A nanobody against a PAS domain-containing protein from Pelotomaculum

The starting design is a 115-residue nanobody that meets its target with both its framework and its CDR loops. All structures and outcomes described here are computed by a structural model and remain unverified by experiment.

Target sequence: MDRAVLISILESITHPIVFVDNQHIIRYVNKAAKEKYGKKGHLNLVGTSILQYHNDRSRKIILDTYEMLENSGEDEKLLVIKSAGQKILMRAVRDASGKLIGYYERFEP

Starting design: QVQLQESGGGLVQPGGSLRLSCAASGSSISRYNAGWYRQPPGKQREWVATINTQGKTGYADSVKGRFAISRDNAKNTVYLQMNDLKPEDTAVYYCNAAREFSSSWGQGTQVTVSS

This is the structural model for those sequences.
């Protein structure tokens, strides 16, 4: 499958995708994510740390949740439940051998 | 693909200063968001500072006010000025340059803060 086709599929997904590597560096953002974070004034995201967009408490939650995914081998963990009940989960991205290569946020209504 | 080489590390007393340099080759650093990361002994690599292609900076709370990241696109180099150094700043410091679909790391430079 062509890399350009795979990227086009990700760009077509209507919810924000922000892929972050094991050093917490943003490596990919889709169109929905660019629109969401552009409205908050956050531009040129790829190559920056996800941590620079969070306060100390949120950074700790992100780092602790990442460590749990790395240690447990699970596919995802709850990050936060918003006041309207939406769940935000950290979803592990693993290669074919099961090795953790990064993560993204997944949303449940 | 950009290649990165850090320099400027060393042994320094608490309260001292160092300036780290990250020399880029193979491509212009001006096309990349750049950052400094560090790995303290026995710990995972942690974010220190970033500077985007437009010069906007970000800092970890532990270094804010003491460290300054800058870029000199004419010299193809990114810098980290480190002031008021503390023993907890002891780490290997890594430079990163990243853009869409490309990311490169240097090999690191050791900073040791010890009385």
């Amino acid at each position: 499958m062509d890399r350009a086709v795979l990227i086009s599929i990700l760009e077509s997904i209507t919810h924000p995708i922000v892929f972050v590597d094991n050093q917490h560096i943003i490596r990919y953002v889709n169109k929905a994510a660019k629109e969401k974070y552009g409205k908050k004034g956050h531009l040129n995201l790829v190559g920056t740390s996800i941590l620079q967009y969070h306060n100390d408490r949120s950074r700790k939650i992100i780092l602790d949740t990442y460590e749990m995914l790395e240690n447990s081998g699970e596919d995802e963990k709850l990050l936060v439940i918003k006041s309207a009940g939406q769940k935000i989960l950290m979803r592990a991205v693993r290669d074919a051998s099961g090795k953790l290569i990064g993560y993204y946020e997944r949303f449940e209504p | 693909q950009v290649q990165l080489q850090e320099s400027g590390g060393g042994l320094v007393q608490p309260g001292g200063s160092l300036r780290l340099s990250c020399a880029a080759s193979g491509s212009s650093i001006s096309r990349y968001n750049a950052g400094w990361y560090r790995q303290p002994p026995g710990k995972q690599r942690e974010w220190v500072a970033t500077i985007n292609t437009q010069g906007k900076t970000g800092y970890a709370d532990s270094v804010k006010g003491r460290f300054a990241i800058s870029r000199d696109n004419a010299k193809n180099t990114v810098y980290l000025q480190m002031n008021d150094l503390k023993p907890e700043d002891t780490a290997v410091y890594y430079c990163n340059a990243a853009r869409e679909f490309s990311s490169s790391w240097g090999q690191g430079t050791q900073v040791t803060v010890s009385s």

Numbering is sequential along each chain, rather than by an antibody scheme. In the binder's framework, Tyr37 and Trp105 rest on target Ile25, Trp47 lies against target Ser49, Leu51 and Gln52, and Asp61 forms a salt bridge with target Arg59. CDR1 and CDR2 address the target loop around Asn44, while CDR3 reaches target Arg3, Ile7 and Lys34. Each design modifies the best binder so far, called the template.

(1) Asn52 to Lys in CDR2 accompanies Ser103 to Ala in CDR3. The asparagine grazes target Leu43 and Asn44, and the serine grazes target Arg27. Swapped into the template, the pair severely impairs predicted binding. No reliable pose emerges. A long, charged lysine may fit poorly beside the target loop, though its effect cannot be separated from the alanine's.

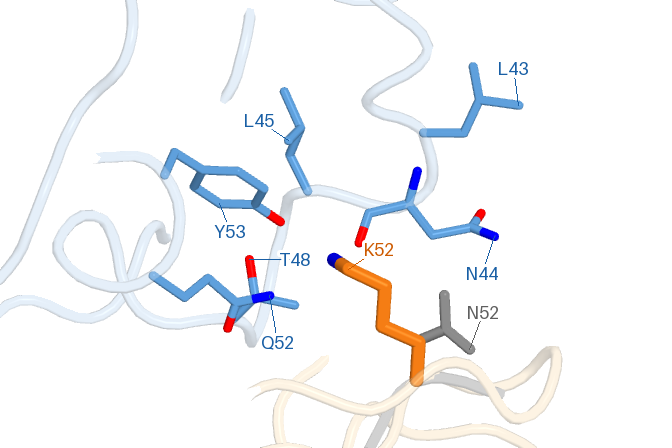
Asn52 to Lys, overlaid on the earlier pose near target Leu43 and Asn44, with the old side chain gray, the new one orange and target residues blue. Each close-up shows one of several predicted models, with close polar atoms joined by dashes; some don't hold up in repeat predictions, and the text doesn't count them.

(2) Arg99 to Lys and Phe101 to Tyr alter CDR3, where the arginine brushes target Val46 and the phenylalanine lies against target Arg3 and Ile7. Modelled binding holds steady, and the template stays. Lys99 still brushes Val46, and Tyr101 keeps Arg3 but loses Ile7. Preserving charge and aromatic character apparently changes little.

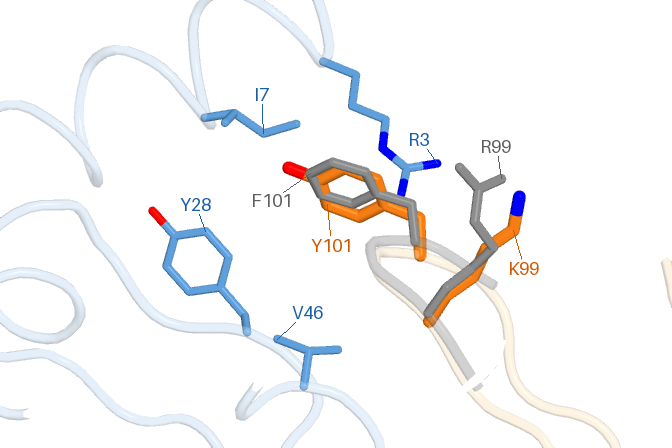
Arg99 to Lys and Phe101 to Tyr, with target Arg3, Ile7 and Val46.

(3) Glu100 to Gln is paired with Ser103 to Tyr. The glutamate forms a salt bridge with target Lys34, while the serine only skims target Arg27. Relative to the template, the predicted interaction is stronger, and both substitutions are carried forward. Gln100 rests on target Tyr28, Tyr103 hydrogen-bonds to target Asp21 and lies against Arg27, and binder Thr50 gains contact with target Thr48. Broader coverage of the target's strands probably outweighs the lost salt bridge.

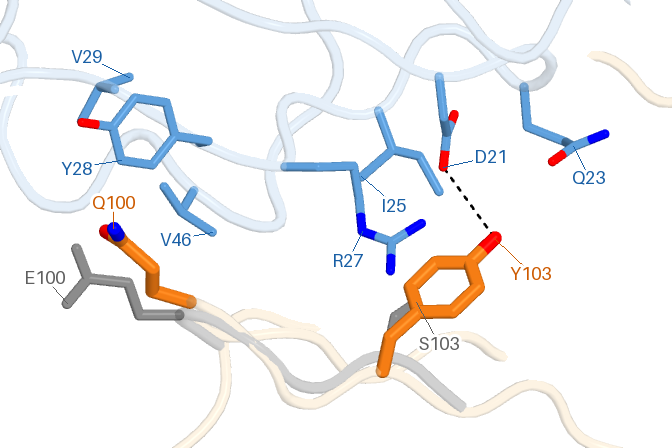
Glu100 to Gln and Ser103 to Tyr, with target Asp21, Arg27 and Tyr28.

(4) Thr53 to Val in CDR2 joins Phe101 to His. In this template the threonine hydrogen-bonds to target Asn44, and the phenylalanine contacts target Arg3 and Ile7. When introduced, these substitutions greatly weaken predicted binding, leaving the pose uncertain. Valine resembles threonine in shape but lacks its hydroxyl, so lost hydrogen bonding is a plausible cause, although histidine may contribute.

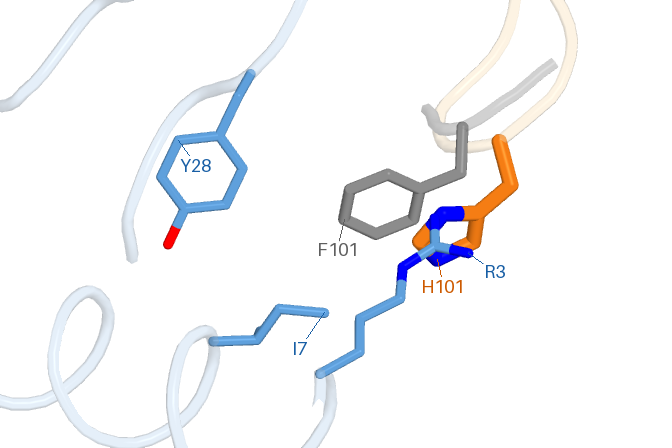
Phe101 to His, overlaid on the earlier pose, with target Arg3, Ile7 and Tyr28.

(5) Arg99 to Glu and Tyr103 to Asn replace a light contact with target Val46 and a ring that engages target Asp21 and Arg27. The design falls far short of the template in the model, with no dependable placement. Charge reversal or the altered contact with Arg27 could be responsible.

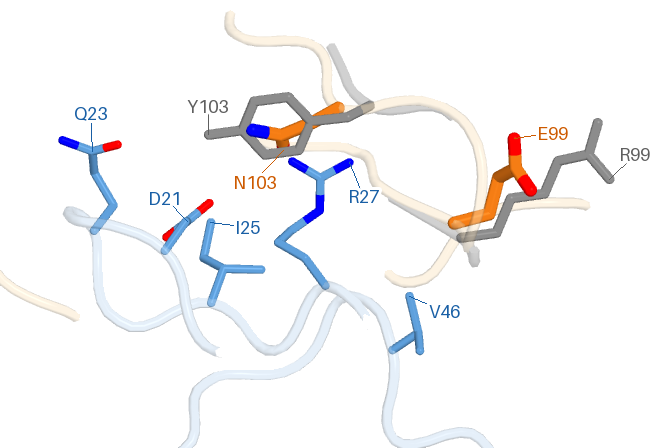
Arg99 to Glu and Tyr103 to Asn, with target Asp21, Arg27 and Val46.

(6) Asn52 to Ile comes with Ala98 to Pro in CDR3. The asparagine lightly touches target Leu43, and the alanine target Val46 and Gly47. Swapping them in sharply reduces expected binding, and no clear pose remains. Isoleucine lacks asparagine's polar amide, while proline removes a backbone hydrogen-bond donor and may distort the base of CDR3.

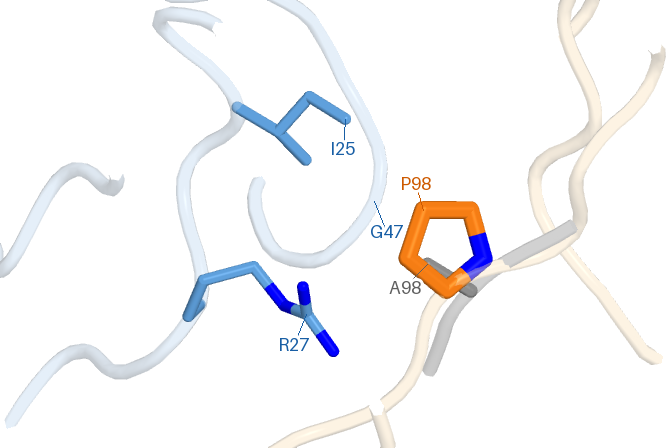
Ala98 to Pro, with target Ile25, Arg27 and Gly47.

(7) Asn33 to Ser in CDR1 accompanies Phe101 to Trp. The asparagine hydrogen-bonds to the backbone of target Asn44 and Val46 and rests on Gly47 and Thr48; the phenylalanine meets target Arg3 and Ile7. Binding is essentially level, per the model, and neither substitution is kept. Ser33 retains the Val46 bond and Gly47 contact, while Trp101 meets target Ile7 and Tyr28. A small polar residue seems sufficient at 33.

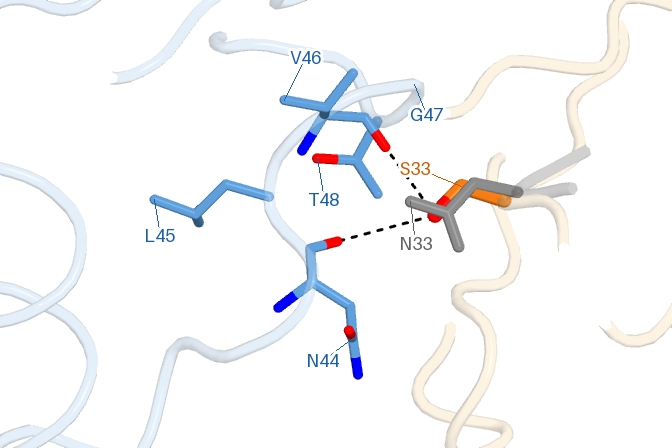
Asn33 to Ser, with target Asn44, Val46, Gly47 and Thr48.

(8) Asn52 to Arg and Tyr103 to Glu replace residues that respectively graze target Leu43 and engage target Asp21 and Arg27. The predicted interaction becomes much weaker, without a trustworthy pose. Arginine may crowd the target loop, and glutamate could be repelled by Asp21 despite the neighbouring Arg27.

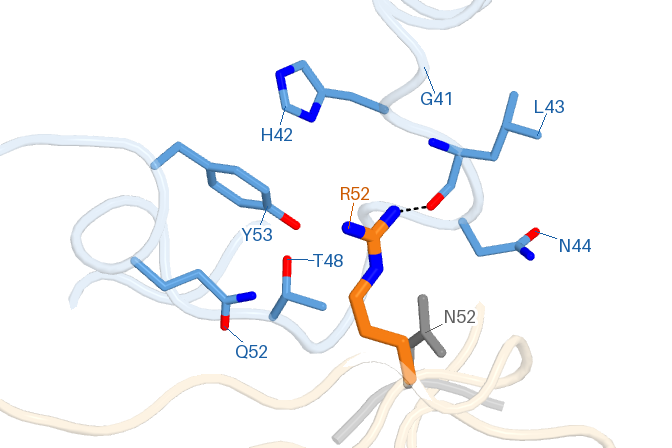
Asn52 to Arg, with target Gly41, His42, Leu43 and Asn44.

(9) Ala98 to Leu is combined with Tyr103 to Glu. The alanine sits lightly against target Val46 and Gly47, and the tyrosine spans target Asp21 and Arg27. Introducing them strongly impairs modelled binding, and the pose is unresolved. Position 98 may have little spare room, but the glutamate shared with design 8 could equally explain the loss.

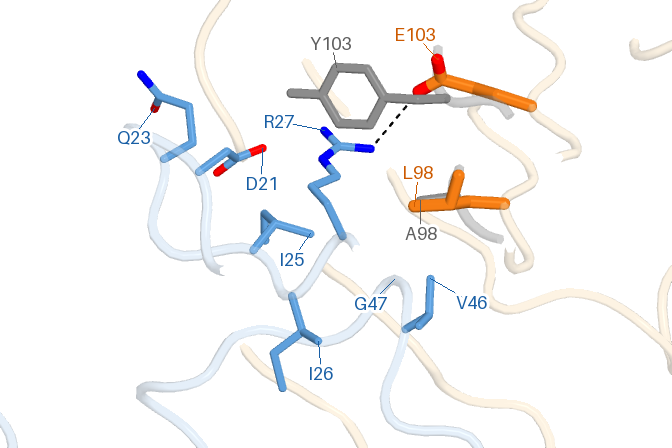
Ala98 to Leu and Tyr103 to Glu, with target Asp21, Arg27, Val46 and Gly47.

(10) Asn33 to Tyr and Phe101 to Lys replace the binder's contacts with the target's Asn44 loop and its Arg3 and Ile7. The design roughly matches the template in predicted binding and is not adopted. It docks differently, however: Tyr33 hydrogen-bonds to target His24 and touches Leu63, while Lys101 meets target Asp56 and Lys60. The tie therefore says little about tolerance at the original site.

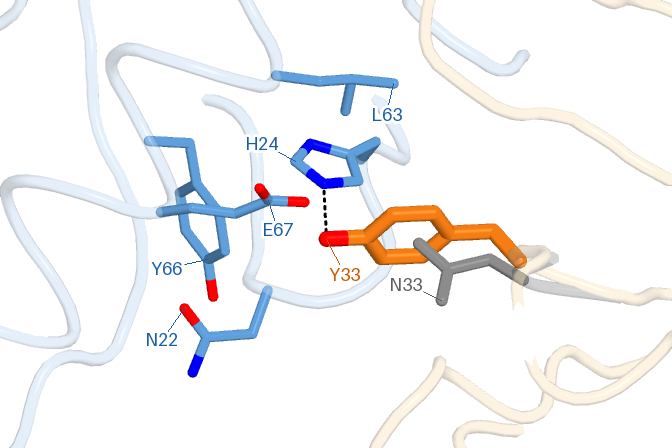
Asn33 to Tyr, with the old binder overlaid on the new pose, near target His24 and Leu63.

(11) Asn33 to Ser returns, now with Gln54 to Gly in CDR2. The asparagine bonds to the backbone of target Asn44 and Val46, whereas the glutamine here only brushes Asn44. Swapped in, the pair boosts predicted binding, giving a new template. Ser33 holds Val46 and Gly47, and binder Asn52 now hydrogen-bonds to the backbone of target Leu43 and rests on Asn44. Smaller side chains and a more flexible CDR2 may let the loops settle together, though neither substitution is tested alone.

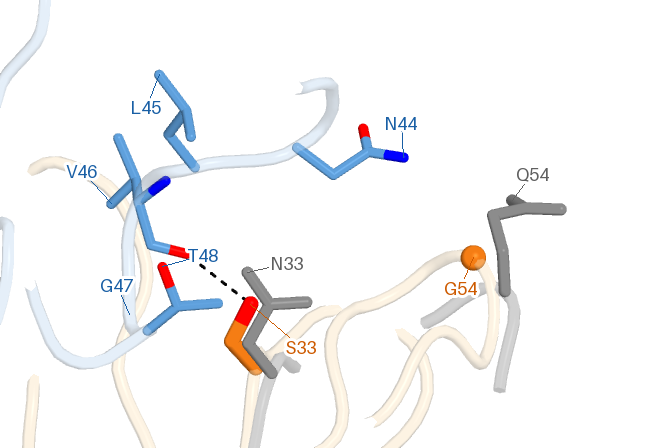
Asn33 to Ser and Gln54 to Gly, with target Asn44, Val46 and Gly47.

(12) Ser33 to Gln accompanies Tyr103 to Phe. The serine bonds to the backbone of target Val46, and the tyrosine now contacts just target Arg27. Binding drops steeply in the model, with no convincing pose. Glutamine may be too long for that backbone bond, although the tyrosine's lost hydroxyl could also matter.

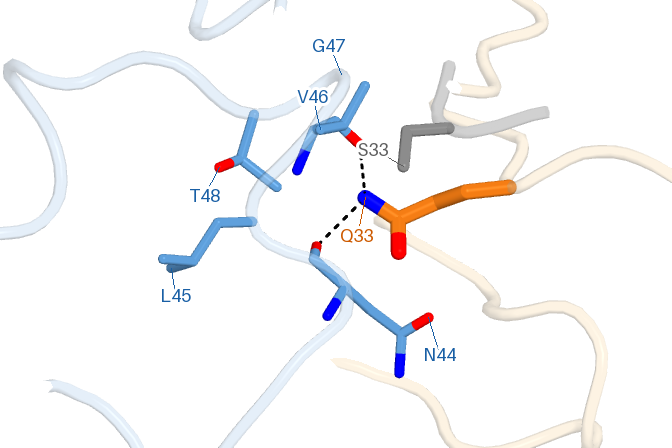
Ser33 to Gln, with target Asn44, Val46 and Gly47.

(13) Gln100 to Glu and Tyr103 to Pro replace residues resting on target Tyr28 and Arg27, respectively. The predicted interaction is weaker than the template's. Glu100 moves to target Val46 without recovering its original salt bridge, Pro103 still meets Arg27, and the backbone of binder Phe101 gains a hydrogen bond to Arg27. These contacts do not readily explain the decline.

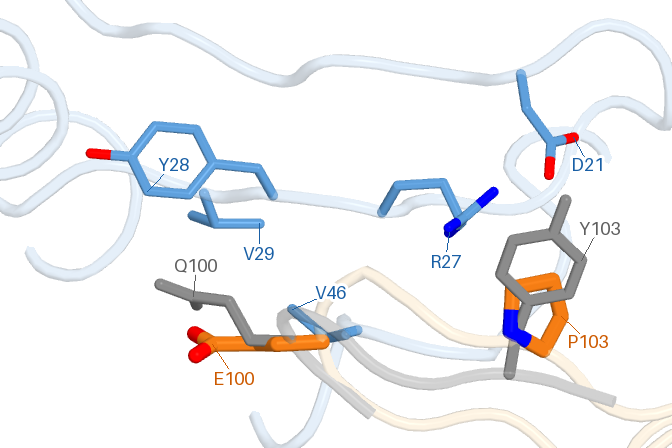
Gln100 to Glu and Tyr103 to Pro, with target Arg27, Tyr28 and Val46.

(14) Thr50 to Lys in CDR2 joins Phe101 to Pro. The threonine rests on target Thr48 and hydrogen-bonds to target Gln52; the phenylalanine touches target Ile7. Their introduction badly impairs expected binding and leaves no credible pose. Lysine may overfill a central position, while proline could bend CDR3 unfavourably.

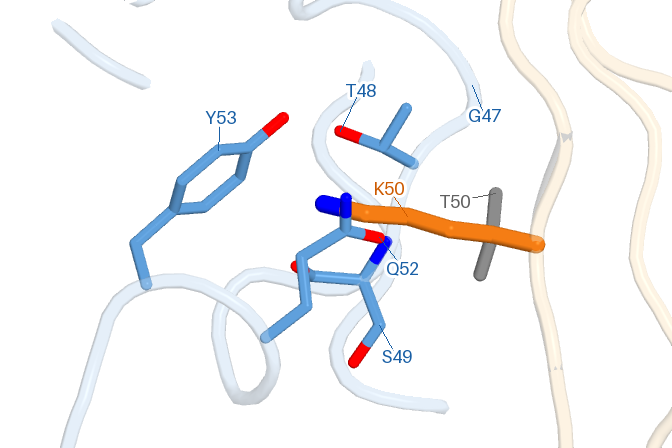
Thr50 to Lys, overlaid on the earlier pose, with target Thr48, Ser49 and Gln52.

(15) Ser33 to Thr and Thr50 to Lys alter the residues facing target Val46 and Gly47, and target Thr48 and Gln52, respectively. The design greatly underperforms the template in prediction, and its placement is uncertain. Lys50, shared with design 14, is the natural suspect, but threonine's extra methyl could also crowd the loop.

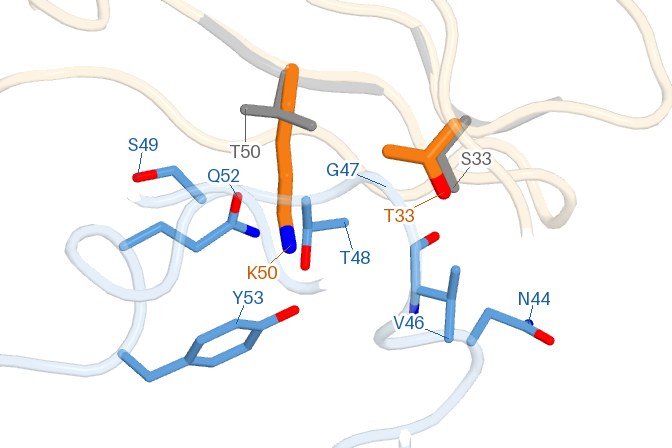
Ser33 to Thr and Thr50 to Lys, overlaid on the earlier pose, with target Val46, Thr48 and Gln52.

(16) Lys56 to Met in CDR2 accompanies Tyr103 to Arg. The lysine skims target Gly41 and His42, and the tyrosine lies on target Arg27. Swapping them in lowers predicted binding. The nanobody relocates, with Met56 against target Asp64, Thr65, Met68 and Lys77, and Arg103 hydrogen-bonded to target Asn71. Repulsion between Arg103 and Arg27 may disfavour the original pose.

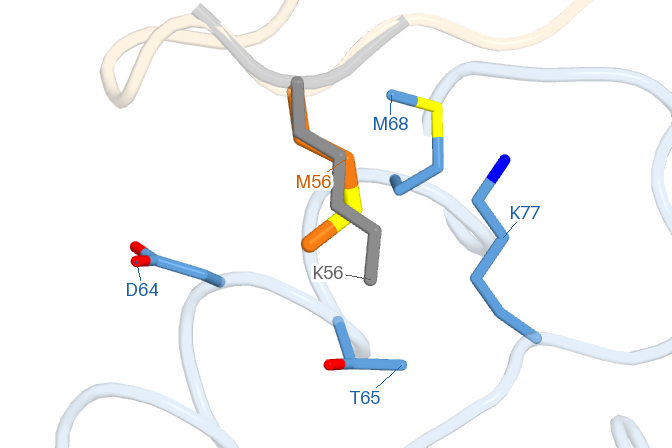
Lys56 to Met, with the old binder overlaid on the new pose, near target Asp64, Thr65, Met68 and Lys77.

(17) Arg99 to Asn is paired with Tyr103 to Ser. The arginine grazes target Val46, and the tyrosine rests on target Arg27. Binding rises, per the model, and this design becomes the template. The backbones of binder Asn99 and Ser102 now hydrogen-bond to Arg27, although Ser103 makes only light contacts and binder Phe101 leaves target Ile7. Less bulk and positive charge may let CDR3 close around Arg27.

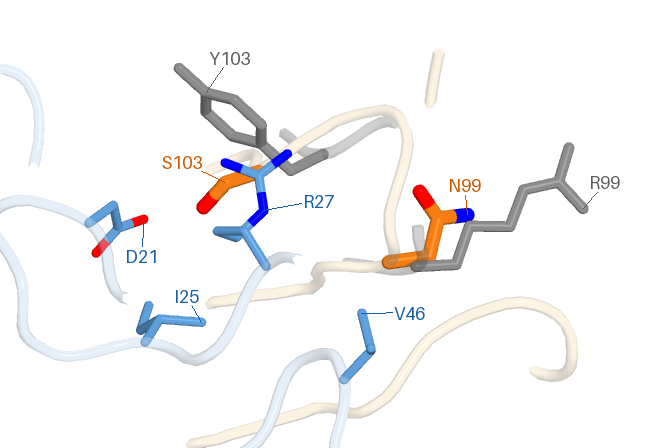
Arg99 to Asn and Tyr103 to Ser, with target Asp21, Ile25, Arg27 and Val46.

(18) Ser33 to Asn comes with Thr57 to Ile in CDR2. The serine holds target Val46 and Gly47; the threonine has no persistent target contact. Relative to the template, the predicted interaction is far weaker, with no reliable pose. Earlier templates accommodate Asn33, so either isoleucine disturbs CDR2 or the revised interface no longer suits asparagine.

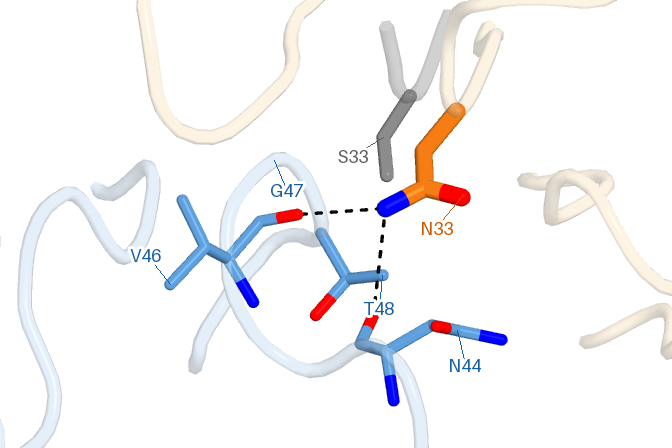
Ser33 to Asn, with target Asn44, Val46, Gly47 and Thr48.

Design 17 is the best overall, with a confidently modelled interface and predicted binding far better than the start. It carries Asn33 to Ser, Gln54 to Gly, Arg99 to Asn and Glu100 to Gln; position 103 has returned to serine.

Final design: QVQLQESGGGLVQPGGSLRLSCAASGSSISRYSAGWYRQPPGKQREWVATINTGGKTGYADSVKGRFAISRDNAKNTVYLQMNDLKPEDTAVYYCNAANQFSSSWGQGTQVTVSS

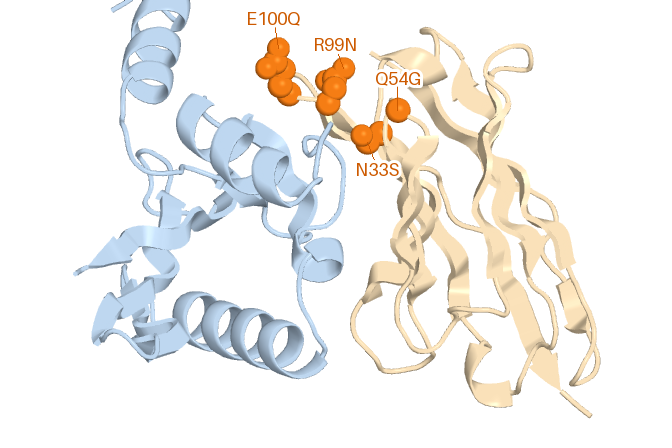
The final complex, with the target pale blue, the binder pale orange and side chains differing from the start as orange spheres.

The predictions favour a binder that follows the target loop from Gly41 to Thr48 with polar, mostly compact side chains. Binder Ser33, Asn52 and Lys56 hydrogen-bond to the backbone of target Val46, Leu43 and Gly41, respectively, while Thr50 rests on Thr48 and Gly54 adds no bulk. In CDR3, the favoured design has neutral residues at 99 and 100 and serine at 103, and holds target Arg27 through the backbone at 99 and 102. The framework, never varied, supplies aromatic surfaces, with Tyr37 and Trp105 on target Ile25 and Trp47 around target Leu51. Its Asp61 pairs with target Arg59, despite lying near the like-charged Asp56.

The predictions disfavour replacing binder Asn52, enlarging or constraining Ala98, lysine at 50, and charge or proline at 103, while position 101 accepts tyrosine or tryptophan. Because every design changes two residues together, these preferences remain inferences from combinations.